Interviewer: The surface this nanobody covers is a set of strands and adjoining loops on a carboxypeptidase regulatory-like domain-containing protein from Methanobrevibacter.

The target, possibly one domain of that protein, is: MVKGSIIPSTPTVTRNISVSVTDGTTGIGSVDVVLEDADENQYTGKTGSAGGCTISNVPEGSYSVMASKTGYTVFTGNITVSEENTTLTITLTAE

The starting nanobody is: EVQLVESGGGLVQAGGSLRLSCVASGISYGLKYMAWYRQPPGNERDWVATIFRHRIHYADSVKGRFTVSRDNAKNTLYLQMNSLEPEDTATYYCWDFRNDIWGQGTLVTVSS

Predicted starting complex, target first:
Amino acid sequence: MVKGSIIPSTPTVTRNISVSVTDGTTGIGSVDVVLEDADENQYTGKTGSAGGCTISNVPEGSYSVMASKTGYTVFTGNITVSEENTTLTITLTAE
Amino acid sequence: EVQLVESGGGLVQAGGSLRLSCVASGISYGLKYMAWYRQPPGNERDWVATIFRHRIHYADSVKGRFTVSRDNAKNTLYLQMNSLEPEDTATYYCWDFRNDIWGQGTLVTVSS
């Protein structure tokens, strides 16, 4: 009897990204945070009143990052998501 | 390897216009994740504009006066600066923020 093979798809390893957005001292709520990979898949969060949020189930890999809120400067940057790199700390400046 | 070269800076009188260019090499994803920053003499770099895929965001101080455009065939990002004011005097940088590569900058001096 020929043994059938199941070709497992290699699951993409995902991480939960802890985001903190402040003005340098105080958390900023309602900041929209976007991570975008090379295929234009987006992973998003919005900060709570203390300036934090979690972006869940983000595949490991490289991302372009933008954080924005009306009345503030725009943060632009990047992150390589890995087991050791799951935190975004962002400072925005009021305009 | 990504490299960015800014050009088009110079001396201009208040009320005038300049167009800056940022020629990129080595970018495989196009000019999708780019920013313009400026550094006034003796000050820190200030945010000017962000390009995130198809969206373009401007600092309040430049809205309505500055316009970003792209020519993907030439791998060139442009900053059209109109109604220039002396406070626009700065070295202007383009930044590929996905690869974290900065250009060397181009100086803009606006005289009154």
């Amino acid at each position: 009897m020929v043994k059938g093979s199941i070709i497992p798809s290699t699951p993409t390893v995902t991480r939960n990204i802890s985001v903190s957005v402040t003005d340098g001292t105080t958390g900023i709520g309602s900041v929209d945070v976007v991570l975008e990979d090379a295929d234009e898949n987006q992973y998003t969060g919005k900060t709570g009143s203390a300036g934090g949020c979690t972006i869940s189930n983000v595949p490991e890999g490289s991302y372009s990052v933008m954080a924005s809120k009306t009345g503030y400067t725009v943060f632009t940057g990047n992150i390589t998501v890995s087991e050791e790199n799951t935190t975004l700390t962002i400072t925005l400046t009021a305009e | 390897e990504v490299q960015l070269v800014e050009s088009g800076g110079g001396l201009v009188q208040a009320g005038g216009s300049l167009r800056l260019s940022c020629v990129a090499s080595g970018i495989s994803y196009g000019l999708k994740y780019m920013a313009w920053y400026r550094q006034p003499p003796g000050n820190e770099r200030d945010w000017v504009a962000t390009i995130f895929r198809h969206r373009i965001h401007y600092a309040d101080s430049v809205k309505g006066r500055f316009t970003v455009s792209r020519d993907n065939a030439k791998n060139t990002l442009y900053l059209q600066m109109n109604s220039l004011e002396p406070e626009d005097t700065a070295t202007y940088y383009c930044w590929d923020f996905r690869n974290d590569i900065w250009g060397q900058g181009t100086l803009v001096t606006v005289s009154s």

What does that surface offer?

Designer: An acidic patch at E36 and E40, small polar residues such as S62, S64 and T76, and hydrophobic V34, M66 and V74. Numbering is sequential along each chain, with no antibody scheme. All structures here are computed, so every binding effect is a prediction, not a measurement. Each trial is compared with the best design so far, the reference.

Interviewer: The first trial is R53H. Binder R53, in CDR2, forms salt bridges with target E36 and E40. Does the edit weaken or strengthen the predicted grip?

Designer: Neither, it is essentially unchanged, and the reference stays. Histidine still lies against those glutamates and hydrogen-bonds to E36. Binder R55 gains contacts with target Q42 and M66, perhaps offsetting the lost salt bridges and reduced packing around target T76.

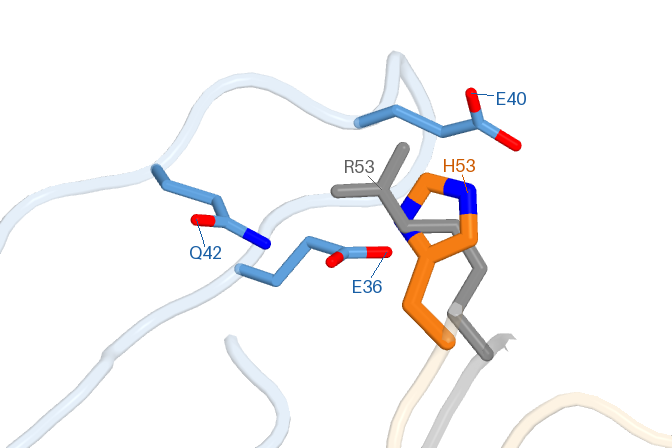
R53H beside target E36, E40 and Q42, with the old side chain gray, the new one orange and target residues blue. Here and below, any dashes link polar atoms that lie close in one sampled model; the description keeps to bonds found in a majority of the models.

Interviewer: Binder F97, in CDR3, rests on target T76 and G77, its backbone hydrogen-bonding to N78. How does F97Q stack up against the reference?

Designer: Far behind in predicted binding, with no reliable placement on the target. Glutamine could make the same backbone bond, so the likely loss is the flat, nonpolar ring covering that strand.

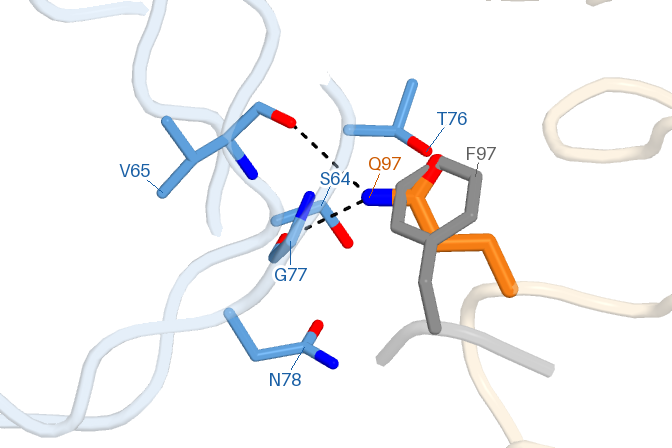
F97Q with target S64, V65, T76, G77 and N78.

Interviewer: Binder Y33, in CDR1, touches target E36 and S64 and hydrogen-bonds to E36. Does Y33S weaken or strengthen binding?

Designer: Predicted binding holds steady, so the reference stands. Serine hydrogen-bonds to S64 instead. Binder R53 loses target E40, but binder T50 gains a hydrogen bond to target T76, so small rearrangements may compensate.

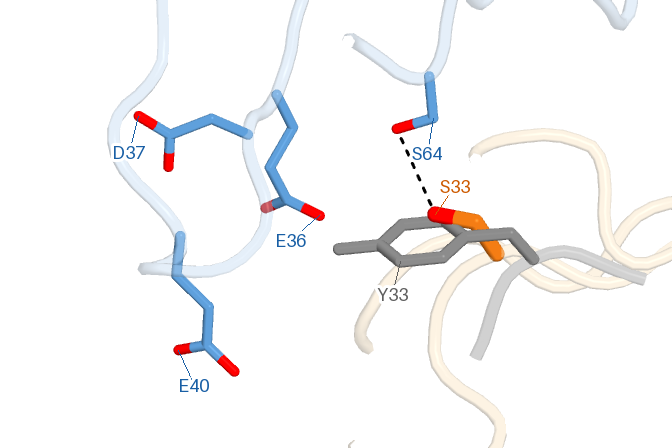
Y33S with target E36, D37, E40 and S64.

Interviewer: Binder F52, in CDR2, sits on target V34, E36, S64, V65 and M66. What does F52Y do to the grip?

Designer: It weakens it greatly in the prediction, and no dependable pose emerges. Tyrosine adds only a hydroxyl, which suggests that this snug, partly hydrophobic site cannot comfortably take a polar tip.

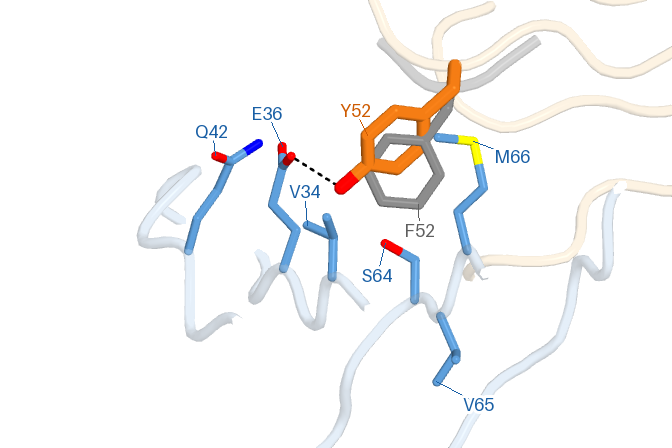
F52Y with target V34, E36, Q42, S64, V65 and M66.

Interviewer: How does T50L+F52Y compare? Binder T50, also in CDR2, contacts target V74 and T76, next to the F52 site.

Designer: It is predicted to fall far behind, again without a trustworthy pose. Leucine does not rescue the tyrosine, and its own effect cannot be separated out.

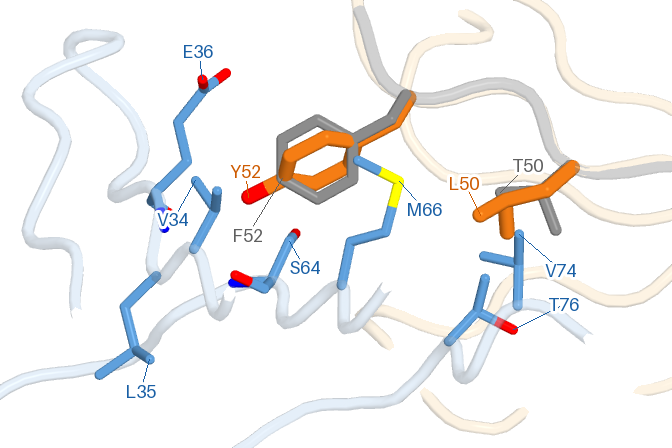
T50L+F52Y laid onto the earlier design's pose, with target V34, L35, E36, S64, M66, V74 and T76.

Interviewer: In CDR2, binder H54 has no lasting target contact, while H57 lies on target M66 and V74. Does H54D+H57F weaken or strengthen binding?

Designer: It strengthens predicted binding and becomes the reference. D54 makes no lasting contact either, and F57 covers the same M66 and V74. A less polar side chain plausibly suits that greasy patch, but the edits come together, so neither can take the credit.

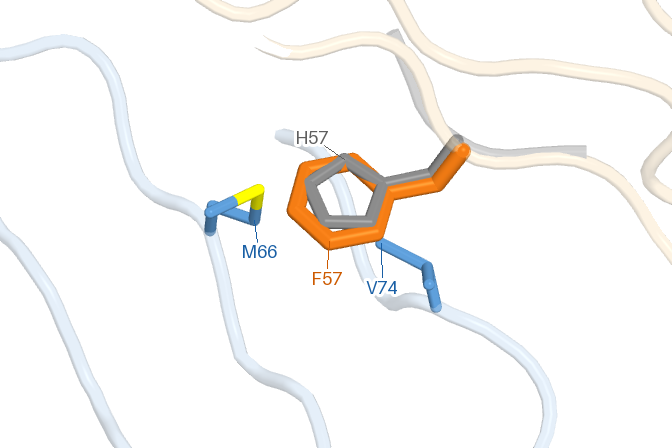
H57F with target M66 and V74.

Interviewer: In CDR3, binder R98 hydrogen-bonds to the backbone of target E36 and S62 and touches A38 and S62, while binder D100 only grazes target N78. Is the grip weaker or stronger with R98K+D100P?

Designer: Much weaker, by prediction. Lysine merely brushes E36, D37, A38 and S64, and proline still just grazes N78. The lost arginine bonds are a likely cause, though proline could also constrain the loop.

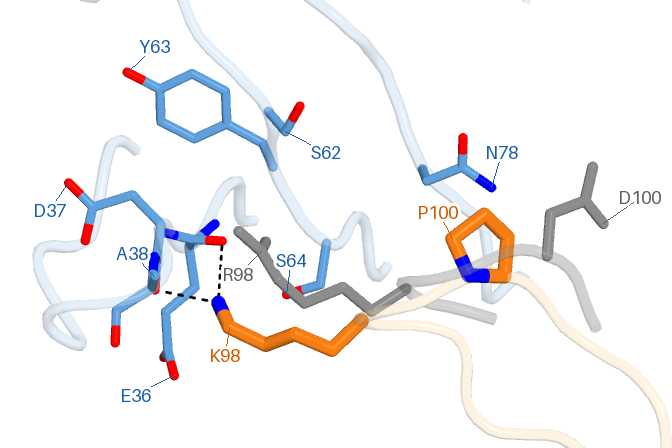
R98K+D100P with target E36, D37, A38, S62, Y63, S64 and N78.

Interviewer: Binder Y33 and F52 both lean on target E36 and S64, with F52 also on V34 and M66. Where does Y33R+F52Y stand against the reference?

Designer: Far behind it, as modelled. R33 forms a salt bridge with E36, and Y52 hydrogen-bonds to E36 and Q42, but neither retains S64, and Y52 leaves V34. New polar bonds apparently cannot replace that fit. Since F52Y is damaging alone, arginine's share is unclear.

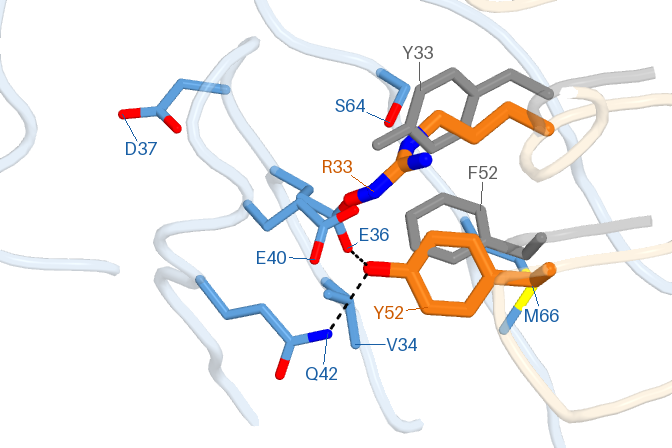
Y33R+F52Y with target V34, E36, D37, E40, Q42, S64 and M66.

Interviewer: Does F52L, replacing the ring on target V34, E36, S64 and M66, weaken or strengthen binding?

Designer: It sharply weakens predicted binding. Leucine reaches only M66, and binder T50 slips off target V74. Being hydrophobic seems insufficient here; the site appears to need phenylalanine's breadth and shape.

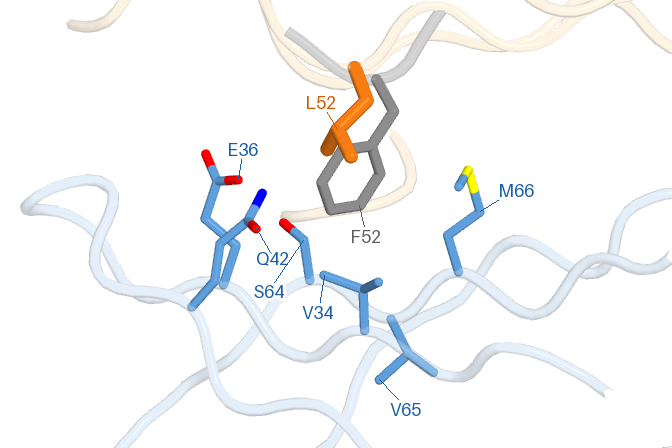
F52L with target V34, E36, Q42, S64, V65 and M66.

Interviewer: Take Y33I, at the binder tyrosine that bonds to target E36 and touches S64. What happens to the grip?

Designer: It is predicted to weaken severely, with no convincing pose. Isoleucine is branched and lacks the hydroxyl that tyrosine and serine share, which may suit these polar neighbours poorly.

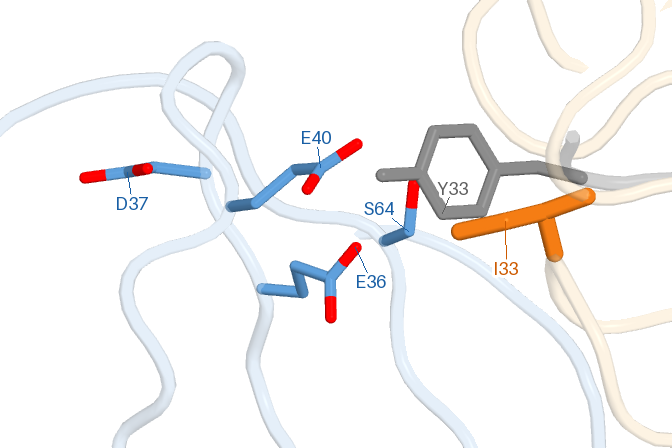
Y33I laid onto the earlier design's pose, with target E36, D37, E40 and S64.

Interviewer: Binder F57 now covers target M66 and V74. How does F57L stack up?

Designer: Ahead in predicted binding, so it becomes the reference. Leucine keeps those contacts, and binder R55 now also rests on M66. The patch evidently needs no aromatic ring, and a smaller hydrophobic side chain may let its neighbour settle closer.

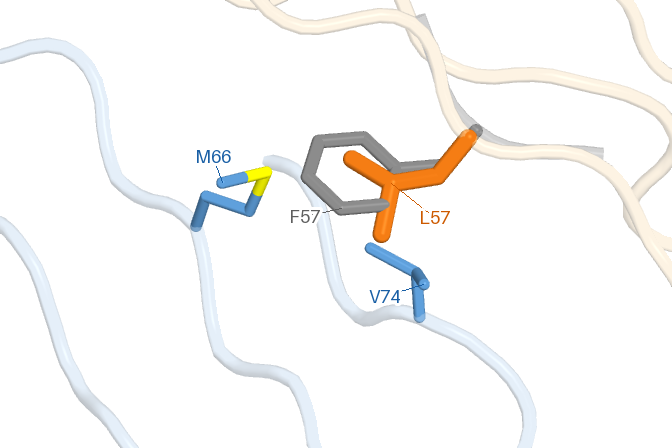
F57L with target M66 and V74.

Interviewer: Does Y33N, again at the binder's contact with target E36 and S64, weaken or strengthen binding?

Designer: It weakens predicted binding considerably, even though asparagine hydrogen-bonds to E36 and S64. Binder T50, F52 and R53 lose packing on target V74, V65 and E40, respectively. Yet serine causes similar shifts without the penalty, so the contacts don't explain the difference.

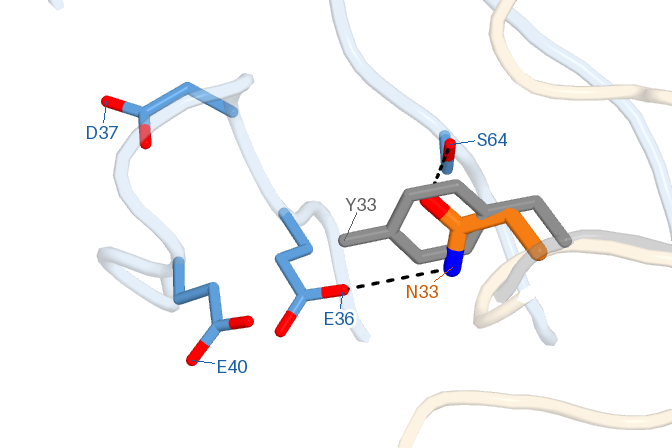
Y33N with target E36, D37, E40 and S64.

Interviewer: With F97N, at the binder ring over target T76 and G77 and beside N78, does the grip loosen or tighten?

Designer: It is predicted to loosen greatly, leaving no reliable pose. As with glutamine, a polar amide seems a poor substitute for the ring's broad surface.

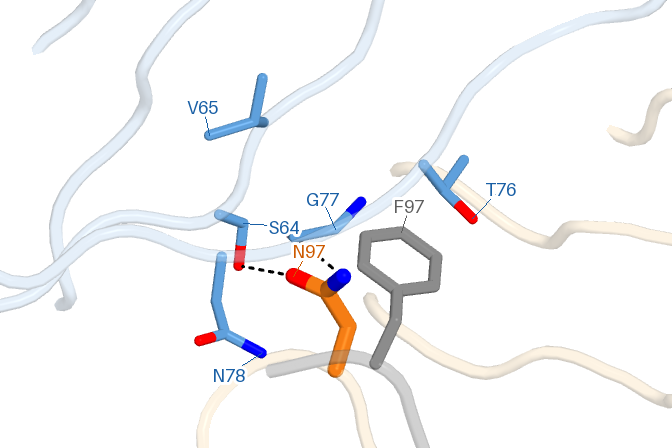
F97N with target S64, V65, T76, G77 and N78.

Interviewer: In this reference, binder R98 hydrogen-bonds to target S64 and the backbone of E36 and S62, and lies along Y63 and S64. How does R98K alone compare?

Designer: Far behind in the prediction. Lysine only skims S64 and N78, so this edit is costly even without the proline. The charge is retained, which suggests that what matters is arginine's flat guanidinium group, able to donate hydrogen bonds in several directions.

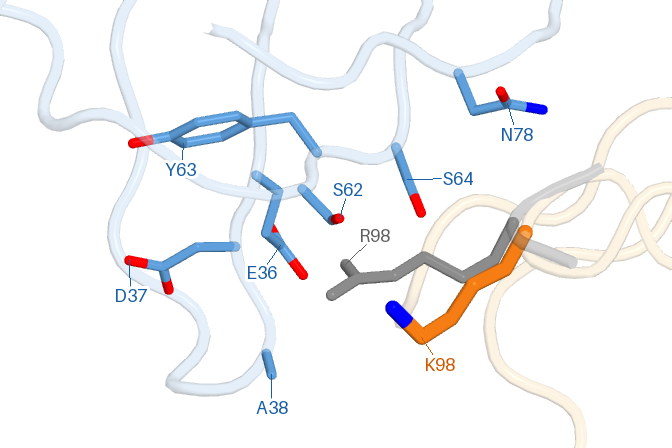
R98K with target E36, D37, A38, S62, Y63, S64 and N78.

Interviewer: Binder W95, in CDR3, touches target T76. Does W95F weaken or strengthen binding?

Designer: It strengthens predicted binding and is carried forward as the reference. Phenylalanine itself has no persistent target contact. Binder D100 gains a hydrogen bond to target N78, while binder R98 loses its bond to the target's E36 backbone. The smaller ring may let CDR3 settle differently, but the contacts leave the cause uncertain.

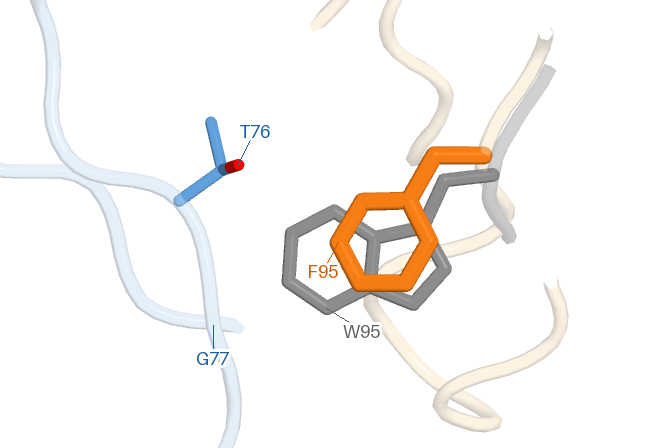
W95F with target T76 and G77.

Interviewer: Binder K32, in CDR1, forms a salt bridge with target E40, and binder R53 pairs with E36 and E40. Does K32W+R53K weaken or strengthen the grip?

Designer: It weakens the predicted grip greatly. Tryptophan finds no stable contact and K53 keeps only E36, so E40 loses its charged partners. Binder R98 also loses contacts along target S62 to S64. Either change in contacts could matter, and neither edit is isolated.

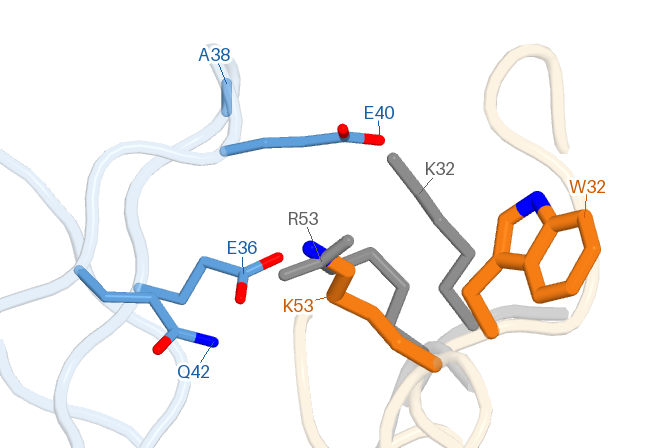
K32W+R53K with target E36, A38, E40 and Q42.

Interviewer: Binder R98 now lies along target S62, Y63 and S64, hydrogen-bonding to S64 and the S62 backbone. How does R98I stack up?

Designer: Far behind in modelled binding, with no credible pose. Isoleucine has neither the reach nor the hydrogen-bond donors, which fits the reading from lysine.

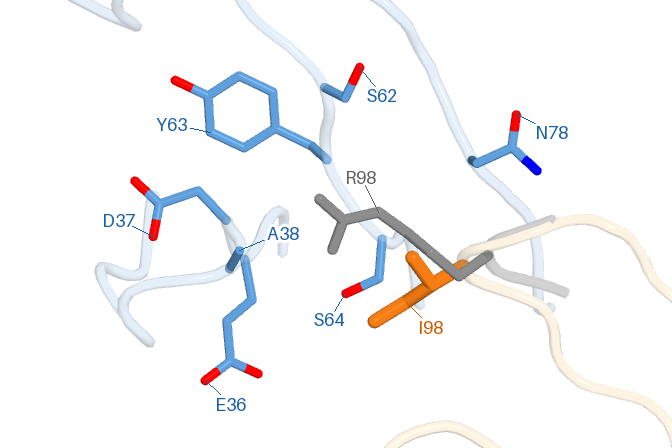
R98I with target E36, D37, A38, S62, Y63, S64 and N78.

Interviewer: Which design is best overall?

Designer: The one carrying H54D+H57L+W95F relative to the start. Its predicted binding is far better than the starting design's, and its interface is modelled with confidence.

Its sequence is: EVQLVESGGGLVQAGGSLRLSCVASGISYGLKYMAWYRQPPGNERDWVATIFRDRILYADSVKGRFTVSRDNAKNTLYLQMNSLEPEDTATYYCFDFRNDIWGQGTLVTVSS

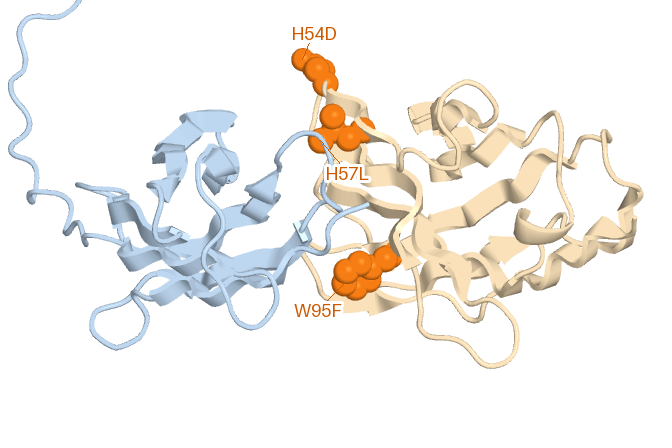
The final complex, with the target pale blue, the binder pale orange and side chains that differ from the start as orange spheres.

Interviewer: What does this target want from a binder?

Designer: The predictions favor keeping F52 over target V34 and M66, F97 over target T76 and G77, and R98 bonded along target S62 to S64. Every replacement tried at those binder positions is predicted to cost heavily, even tyrosine for F52 and lysine for R98.

They favor leucine at binder 57 against target M66 and V74, and phenylalanine over tryptophan at binder 95. D54 is carried along, its own contribution unknown. Near the target's acidic E36 and E40, they support binder K32 with R53, although histidine at 53 does about as well. Binder 33 tolerates tyrosine or serine, but not isoleucine or asparagine.

Above all, the predictions argue against trading well-fitted phenylalanine rings for polar groups, or assuming that matching charge or extra hydrogen bonds will make up for a lost fit.